# Editing a nanobody against an ACT domain-containing protein

The surface covered by this nanobody consisted of a helix, a strand and the loop joining them, on an ACT domain-containing protein from a Micrarchaeota archaeon. All structures and effects described here came from computation, and none was measured experimentally.

Target sequence: MDKVRKEKELVVVSENKVGVLHEISYRLSKAGINIDSIFAYVSDWEAVFRLVTTDHDTARRELIKIPYIKSIDSKEIVVIRMEDKPGSLANLMERLRRLNVDIETTYIIYRDGKYTDVALQPSEISADALLNLLKNNLK

Starting nanobody: DVQLVESGGGLVQPGGSLRLSCAASESIPSGILMAWYRQGPGEQRELVAVILDEGAIDYADSVKGRFTISRDNAKNMVYLLMSNLRPEDTAVYYCNRLGAQPWGQGTQVTVSS

Co-folded model of the target and the binder:
């Protein structure tokens, strides 16, 4: 049984320096906020963190307190729950290809042996449009 | 580069109010953190307030409850409404992106009777 939903992702850009991830995680921990998923990389001499948390709005308020953070954006993403078995992701990507949907970012948020939750950020269409396409074209 | 010009400072009596303005030469993306800082005579520059948007604002303890930061992205403006001013609020006030350089000329706020 596949479920498709919208989630909010924080996209945090900071100076690329040692200890940024520790500071982010520490402040969220002090605020009682779990990080459900994190994807971090360096781009153009900056550190970029993509976070899905248990309390998006409180996370935003806590992270502005870190002086070397340059920007925080909230992005809507689509999360799809699939059976956690070989070929599930390939089948999803084939359906997206047939629908001519380009995905900018994807990552796994959750797996429990039965299901896997995959985050999708489309490059051209809105998260609402992707949500509707997936609801109409997935079984 | 975005140029930032501070204005609205002046001489005011204790308990008075002032509204500082920060005009940006071009649009500031909504995700960029904007801040007001101040520097008193012989002191280090200190952070006064930070804004991402209406739902994410932080203040220094010394000004909490008296100062209000806001931003108007359509007008490329950041504001600092200062109320119940005290002599210790006397400083040059600067607007910038959080953690960024260089600094503008700032705007002088002087609180005295």
């Amino acid at each position: 049984m596949d479920k498709v939903r919208k989630e909010k992702e924080l996209v945090v850009v900071s100076e690329n320096k040692v200890g940024v991830l520790h500071e982010i995680s520490y402040r969220l921990s002090k605020a009682g906020i779990n990080i459900d998923s994190i994807f971090a990389y360096v781009s153009d001499w900056e550190a970029v963190f993509r976070l899905v948390t248990t309390d998006h709005d409180t996370a935003r308020r806590e992270l502005i307190k870190i002086p070397y953070i340059k920007s925080i954006d909230s992005k809507e993403i689509v999360v799809i729950r699939m059976e956690d078995k070989p070929g599930s992701l390939a089948n999803l990507m084939e359906r997206l290809r047939r629908l001519n949907v380009d995905i900018e970012t994807t990552y796994i948020i959750y797996r429990d042996g039965k299901y896997t939750d995959v985050a999708l950020q489309p490059s051209e269409i809105s998260a609402d449009a992707l949500l509707n396409l997936l609801k109409n074209n997935l079984k | 580069d975005v140029q930032l010009v501070e204005s609205g400072g002046g001489l005011v009596q204790p308990g008075g109010s002032l509204r500082l303005s920060c005009a940006a030469s071009e649009s500031i993306p909504s995700g960029i953190l904007m801040a007001w800082y101040r520097q008193g005579p012989g002191e280090q520059r200190e952070l006064v307030a930070v804004i991402l948007d209406e739902g994410a604002i932080d203040y220094a303890d010394s000004v909490k409850g008296r100062f209000t930061i806001s931003r108007d992205n359509a007008k490329n403006m950041v504001y600092l409404l200062m109320s119940n001013l005290r002599p210790e609020d006397t400083a040059v006030y600067y607007c910038n992106r959080l953690g960024a350089q260089p600094w503008g000329q700032g705007t002088q706020v002087t609180v005295s009777s």

Residues are numbered sequentially along each chain, not by an antibody scheme. In the starting binder's CDR1, G31 and L33 made backbone-to-backbone hydrogen bonds with target I72 and K70, respectively. Binder L33 also lay against target I64, as did L52, A56 and D58 of CDR2. Binder D53 formed a salt bridge with target R60, and L98 of CDR3 rested on target P67.

Each step edited the parent sequence, meaning the best design up to that point, and was compared with it.

## Step 1: L33->Y

Were the binder to take on L33->Y, the predicted result would be a large loss of binding. Leucine had packed against target I64 while its backbone paired with target K70. The tyrosine variant could not be placed reliably, so its contacts were unknown. A bulky ring with a polar tip may have fitted poorly beside the paired backbones.

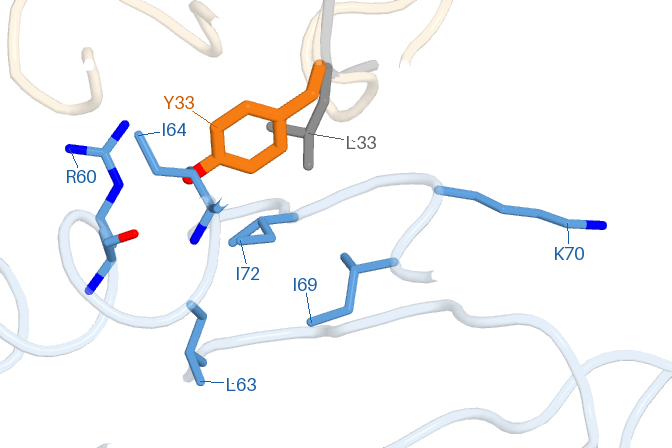
L33->Y laid onto the parent's pose near target I64, K70 and I72, with the old side chain gray, the new one orange and target residues blue. Throughout, dashed lines are the polar contacts of just the one model drawn; the description keeps to bonds found in a majority of the models.

## Step 2: L33->V

In mutant L33->V, predicted target binding was greatly diminished. No dependable binding position emerged. Valine is hydrophobic like leucine, but it is shorter and branches closer to the backbone, so it may have failed to reach target I64. Together with tyrosine, it suggested that shape mattered here.

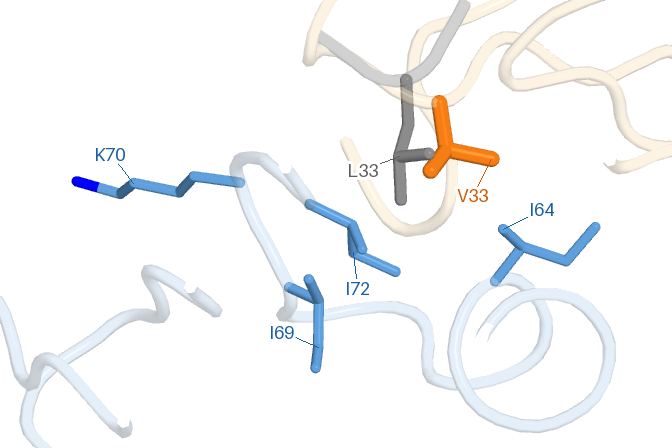
L33->V beside target I64, I69, K70 and I72.

## Step 3: I32->A + D58->I

Next to the parent sequence, the I32->A + D58->I variant was predicted to bind worse. Alanine at binder position 32 only grazed target K70 and S71, as isoleucine had, and position 58 still lay against target I64 and K65. These contacts did not explain the decline. Removing a negative charge near K65 may have contributed, but the two edits were not separated.

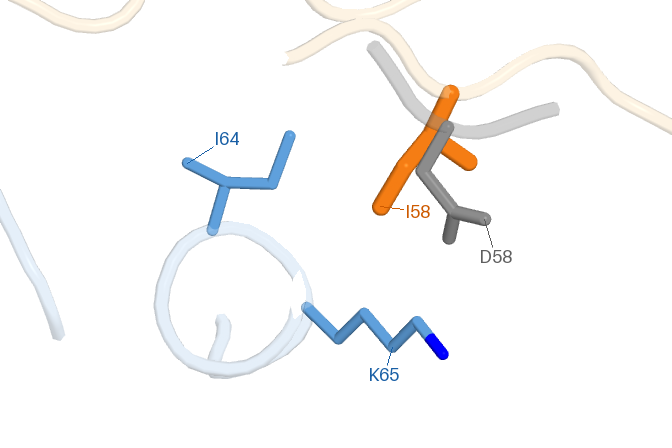
D58->I beside target I64 and K65.

## Step 4: L52->Y

Note that L52->Y was expected to weaken the complex severely. Binder L52 had spanned I64 on the target's helix and I72 on its strand, a natural setting for an aliphatic side chain. With tyrosine, the arrangement of the complex was uncertain, perhaps because the rigid ring could not settle against both isoleucines.

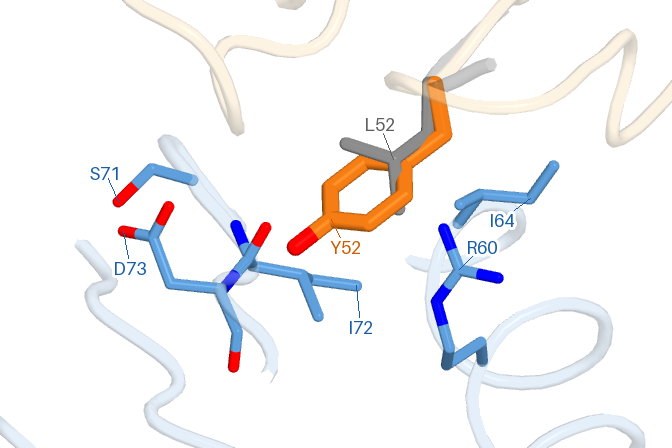
L52->Y laid onto the parent's pose near target R60, I64 and I72.

## Step 5: L33->S + L52->V

After L33->S + L52->V, the computed affinity was far lower. Both binder leucines had touched target I64, and both replacements were smaller, with serine also polar. The variant had no trustworthy placement. Reduced hydrophobic cover over I64 was a plausible cause, although neither edit could be blamed individually.

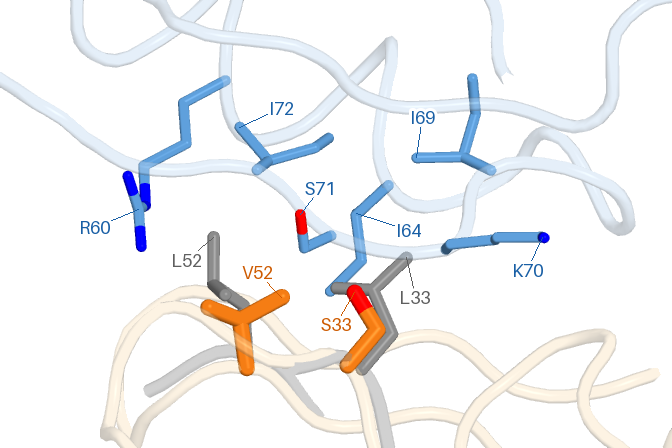
L33->S + L52->V around target I64, K70 and I72.

## Step 6: I32->R

Were the binder to adopt I32->R, the modelled result would be improved binding. Isoleucine had merely brushed target K70 and S71, whereas arginine lay along K70 and hydrogen-bonded to its backbone. Although both residues are positive, arginine's long stem can pack against a lysine while its tip donates to a carbonyl. This apparently outweighed the lost packing between binder L98 and target P67. The variant became the parent sequence.

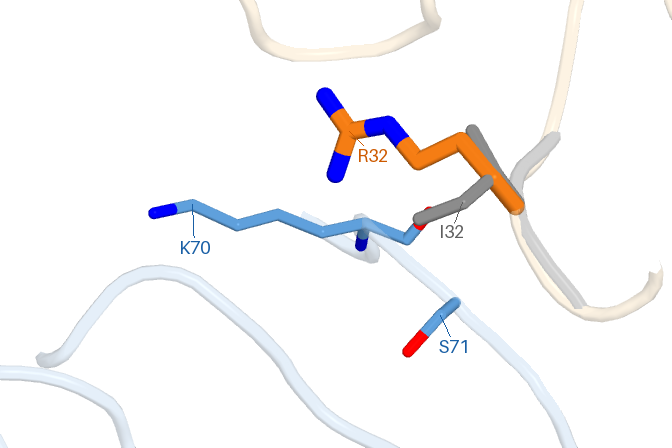
I32->R beside target K70 and S71.

## Step 7: L52->K

Mutant L52->K showed sharply diminished binding in the prediction. Leucine's contacts with target I64 and I72 gave way to a complex too uncertain to interpret. Lysine would bring a charge to that nonpolar patch, with the positive target R60 nearby, which probably made it a poor substitute.

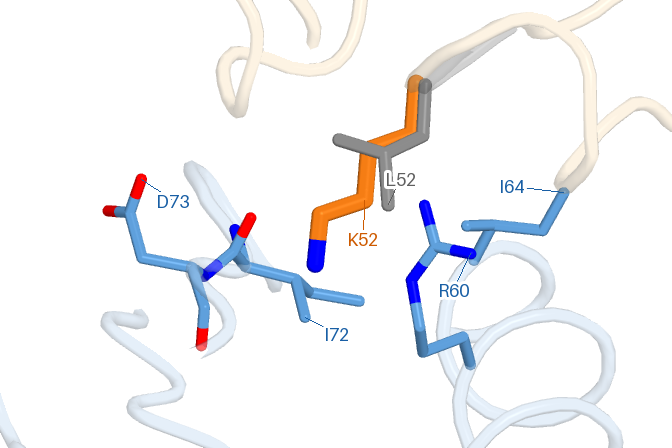
L52->K laid onto the parent's pose near target R60, I64 and I72.

## Step 8: R32->Q + L52->M

Compared with the parent sequence, the R32->Q + L52->M variant was computed to bind far worse. Its position on the target was unresolved. Glutamine is shorter than the arginine that had reached target K70, and methionine lacks the branching of the leucine that had met target I64 and I72. Either difference, or both, could have mattered.

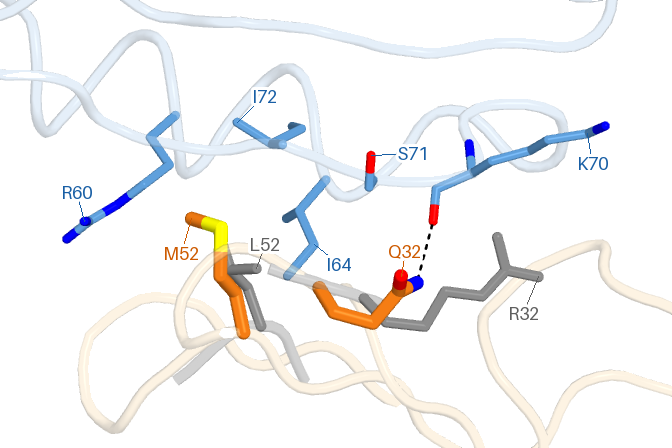
R32->Q + L52->M near target I64, K70 and I72.

## Step 9: L52->S

The edit L52->S was expected to weaken the complex greatly. No reliable arrangement was found. Small, polar serine offers little surface to target I64 and I72, so the inference was that avoiding bulk and charge was insufficient: the position also needed leucine's hydrophobic packing.

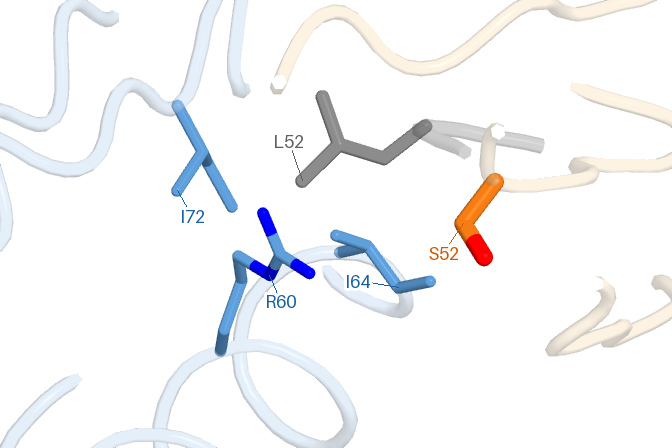
L52->S beside target R60, I64 and I72.

## Step 10: V50->L + L98->W

After V50->L + L98->W, the predicted affinity was much lower. Position 50 in the binder's CDR2 touched target I64 both before and after. Binder L98 had only skimmed the target's loop region, while tryptophan packed against P67 and hydrogen-bonded to the backbones of P67 and I69. The contacts therefore left the loss unexplained, and a richer set of interactions did not guarantee a better design.

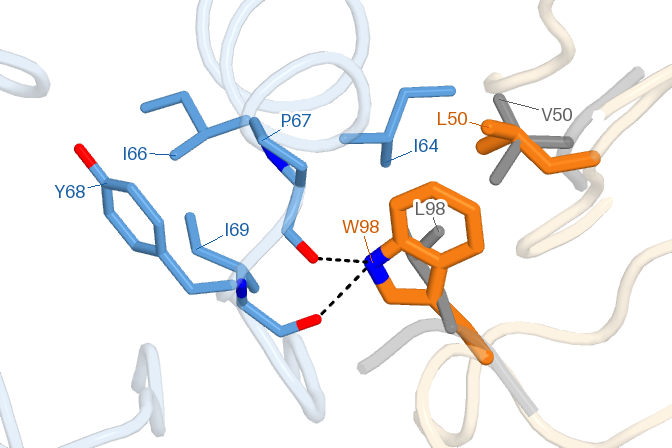
V50->L + L98->W near target I64, P67 and I69.

## Step 11: R32->L

Were the binder to carry R32->L, the expected result would be weaker binding. Leucine made only glancing contact with target K70 and S71, giving up arginine's packing and hydrogen bond, while binder L98 returned to target P67. This essentially reversed step 6 and suggested that holding K70 was worth more than touching P67.

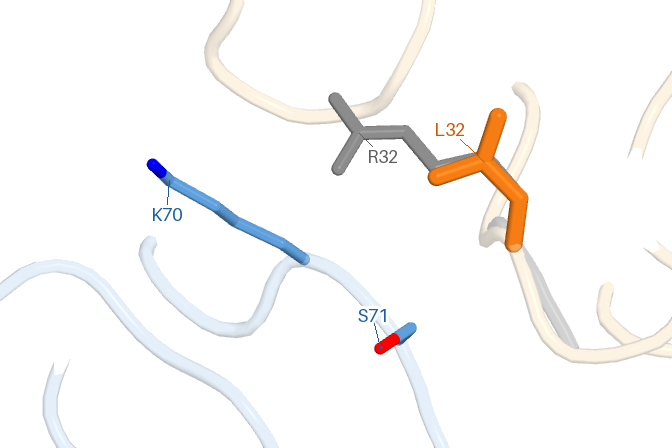
R32->L beside target K70 and S71.

## Step 12: L52->G

For mutant L52->G, modelled target binding was drastically diminished. The binder could not be positioned with confidence. Glycine left no side chain to cover target I64 and I72 and may also have loosened CDR2. As with serine, missing hydrophobic contact was the simplest reading.

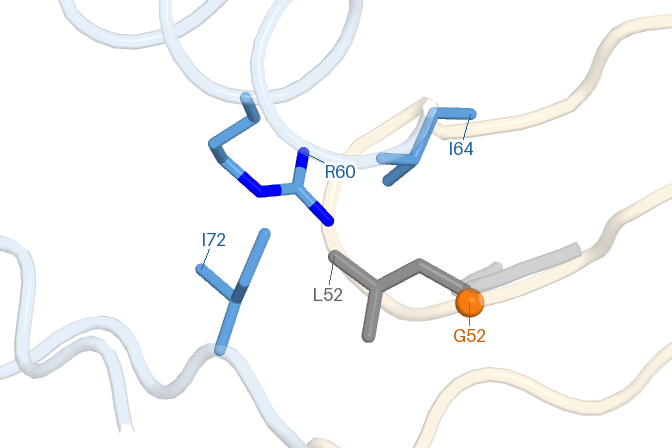
L52->G laid onto the parent's pose near target R60, I64 and I72.

## Step 13: R32->E + L33->F

Beside the parent sequence, the R32->E + L33->F variant was predicted to bind far worse. In the parent, binder L33 nestled against target I64, I69 and K70, but the variant gave no credible geometry. Glutamate cannot donate arginine's hydrogen bond to the K70 backbone, and phenylalanine may have crowded leucine's space. Their separate effects remained unknown.

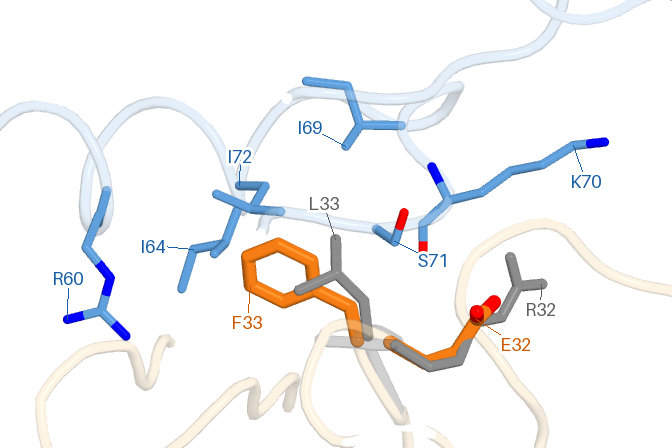
R32->E + L33->F laid onto the parent's pose near target I64, I69 and K70.

## Step 14: D58->T

Note that D58->T was expected to weaken the complex. Threonine lay against target I64 and K65 just as aspartate had, so packing alone offered no explanation. Aspartate's negative charge may have complemented K65, an inference also consistent with the isoleucine variant in step 3.

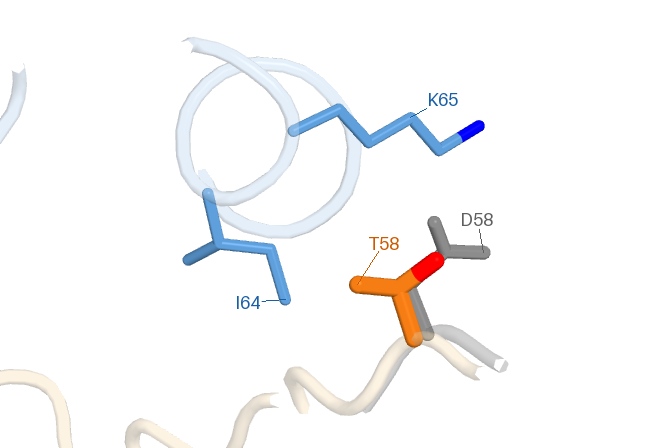
D58->T beside target I64 and K65.

## Step 15: R32->S

After R32->S, the modelled affinity was far lower. The binder's placement became doubtful, and serine was probably too short to reproduce arginine's hold on target K70. Isoleucine and leucine had both supported a defined complex without that hydrogen bond, so side-chain bulk may also have helped to shape CDR1.

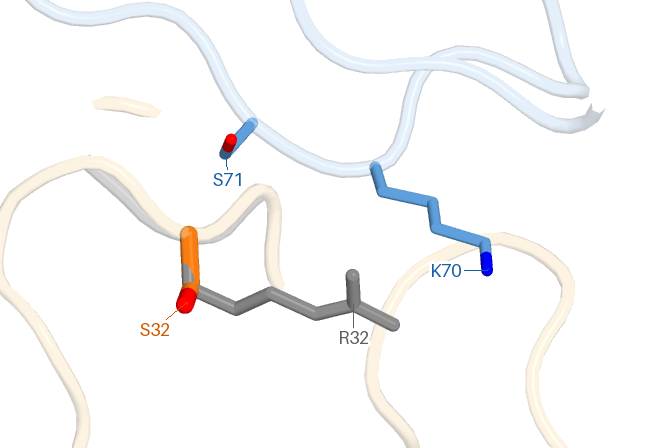
R32->S beside target K70 and S71.

## Step 16: G31->S + G55->E

Were the binder to take on G31->S + G55->E, the predicted result would be better binding. Serine kept the backbone pairing with target I72 and added contact with target D73. In CDR2, glutamate lightly brushed target R60 and R61, where glycine had grazed only R61. Binder L98 also regained its packing against target P67. Added contact along the strand or attraction to the arginines could have helped, but neither edit was tested alone. Both entered the parent sequence.

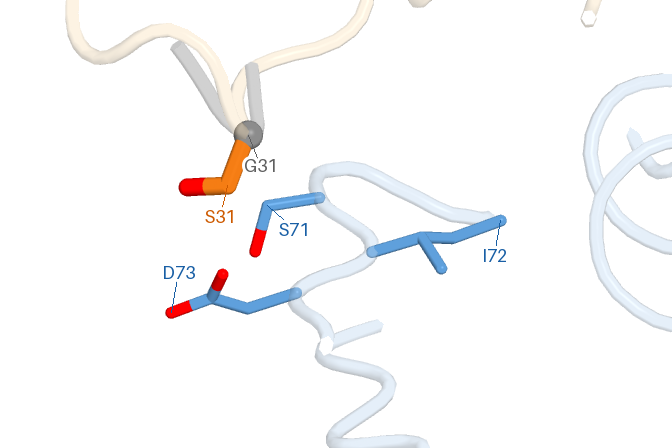
G31->S beside target S71, I72 and D73.

## Step 17: L98->P + G99->L

In mutant L98->P + G99->L, computed target binding was enhanced. Proline gave up leucine's contact with target P67 and only skimmed I69 and K70. Binder G99 had made no consistent contact, whereas L99 packed against target E15, Y68 and K70. The new leucine plausibly supplied useful nonpolar surface while proline restrained CDR3, although their contributions could not be separated. Both edits were kept.

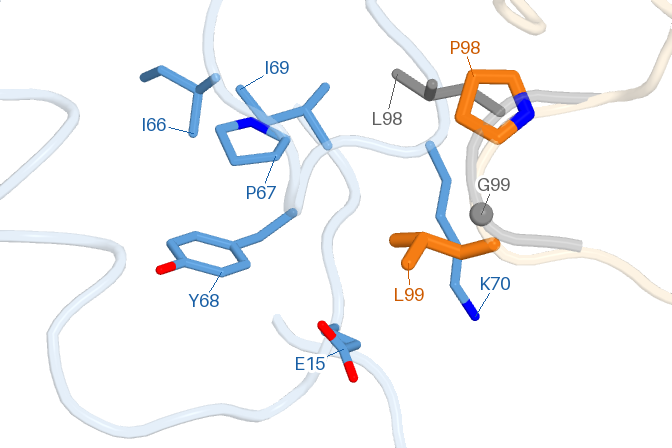
L98->P + G99->L near target E15, P67, Y68 and K70.

## The design with G31->S + I32->R + G55->E + L98->P + G99->L

The best design overall combined the edits of steps 6, 16 and 17. It was predicted to bind far better than the starting nanobody, and its interface was modelled with confidence.

Final sequence: DVQLVESGGGLVQPGGSLRLSCAASESIPSSRLMAWYRQGPGEQRELVAVILDEEAIDYADSVKGRFTISRDNAKNMVYLLMSNLRPEDTAVYYCNRPLAQPWGQGTQVTVSS

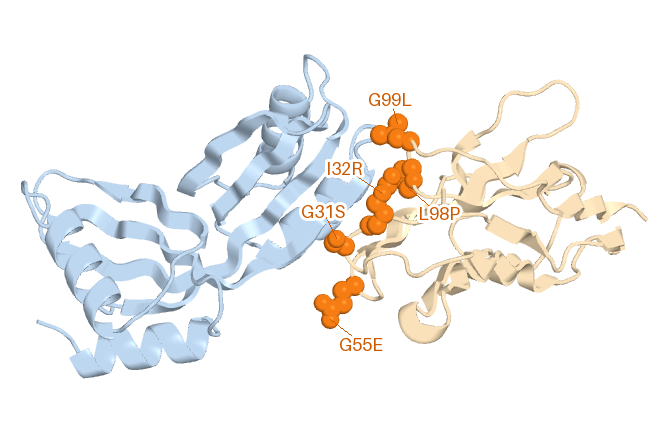
The whole final complex, with the target pale blue, the binder pale orange and side chains that differ from the start as orange spheres.

## What this target wants from a binder

The predictions favored a hydrophobic center, with binder L33 against target I64, I69 and K70, and binder L52 across target I64 and I72. Alongside it, binder positions 31 and 33 paired their backbones with the target's strand. Arginine fared best at position 32, probably because it combined reach with hydrogen bonding to K70.

Toward the target's basic helix, the favored binder was acidic, with D53 bridging to R60 and D58 beside K65. Binder S31 with E55, and P98 with L99, were favored as pairs, extending the interface to target D73, E15 and Y68.

The predictions argued most strongly against replacing the leucines at 33 and 52, since every variant that did so fared far worse. They also disfavored shorter side chains at 32, especially serine, removal of the charge at 58, and the combination V50->L + L98->W.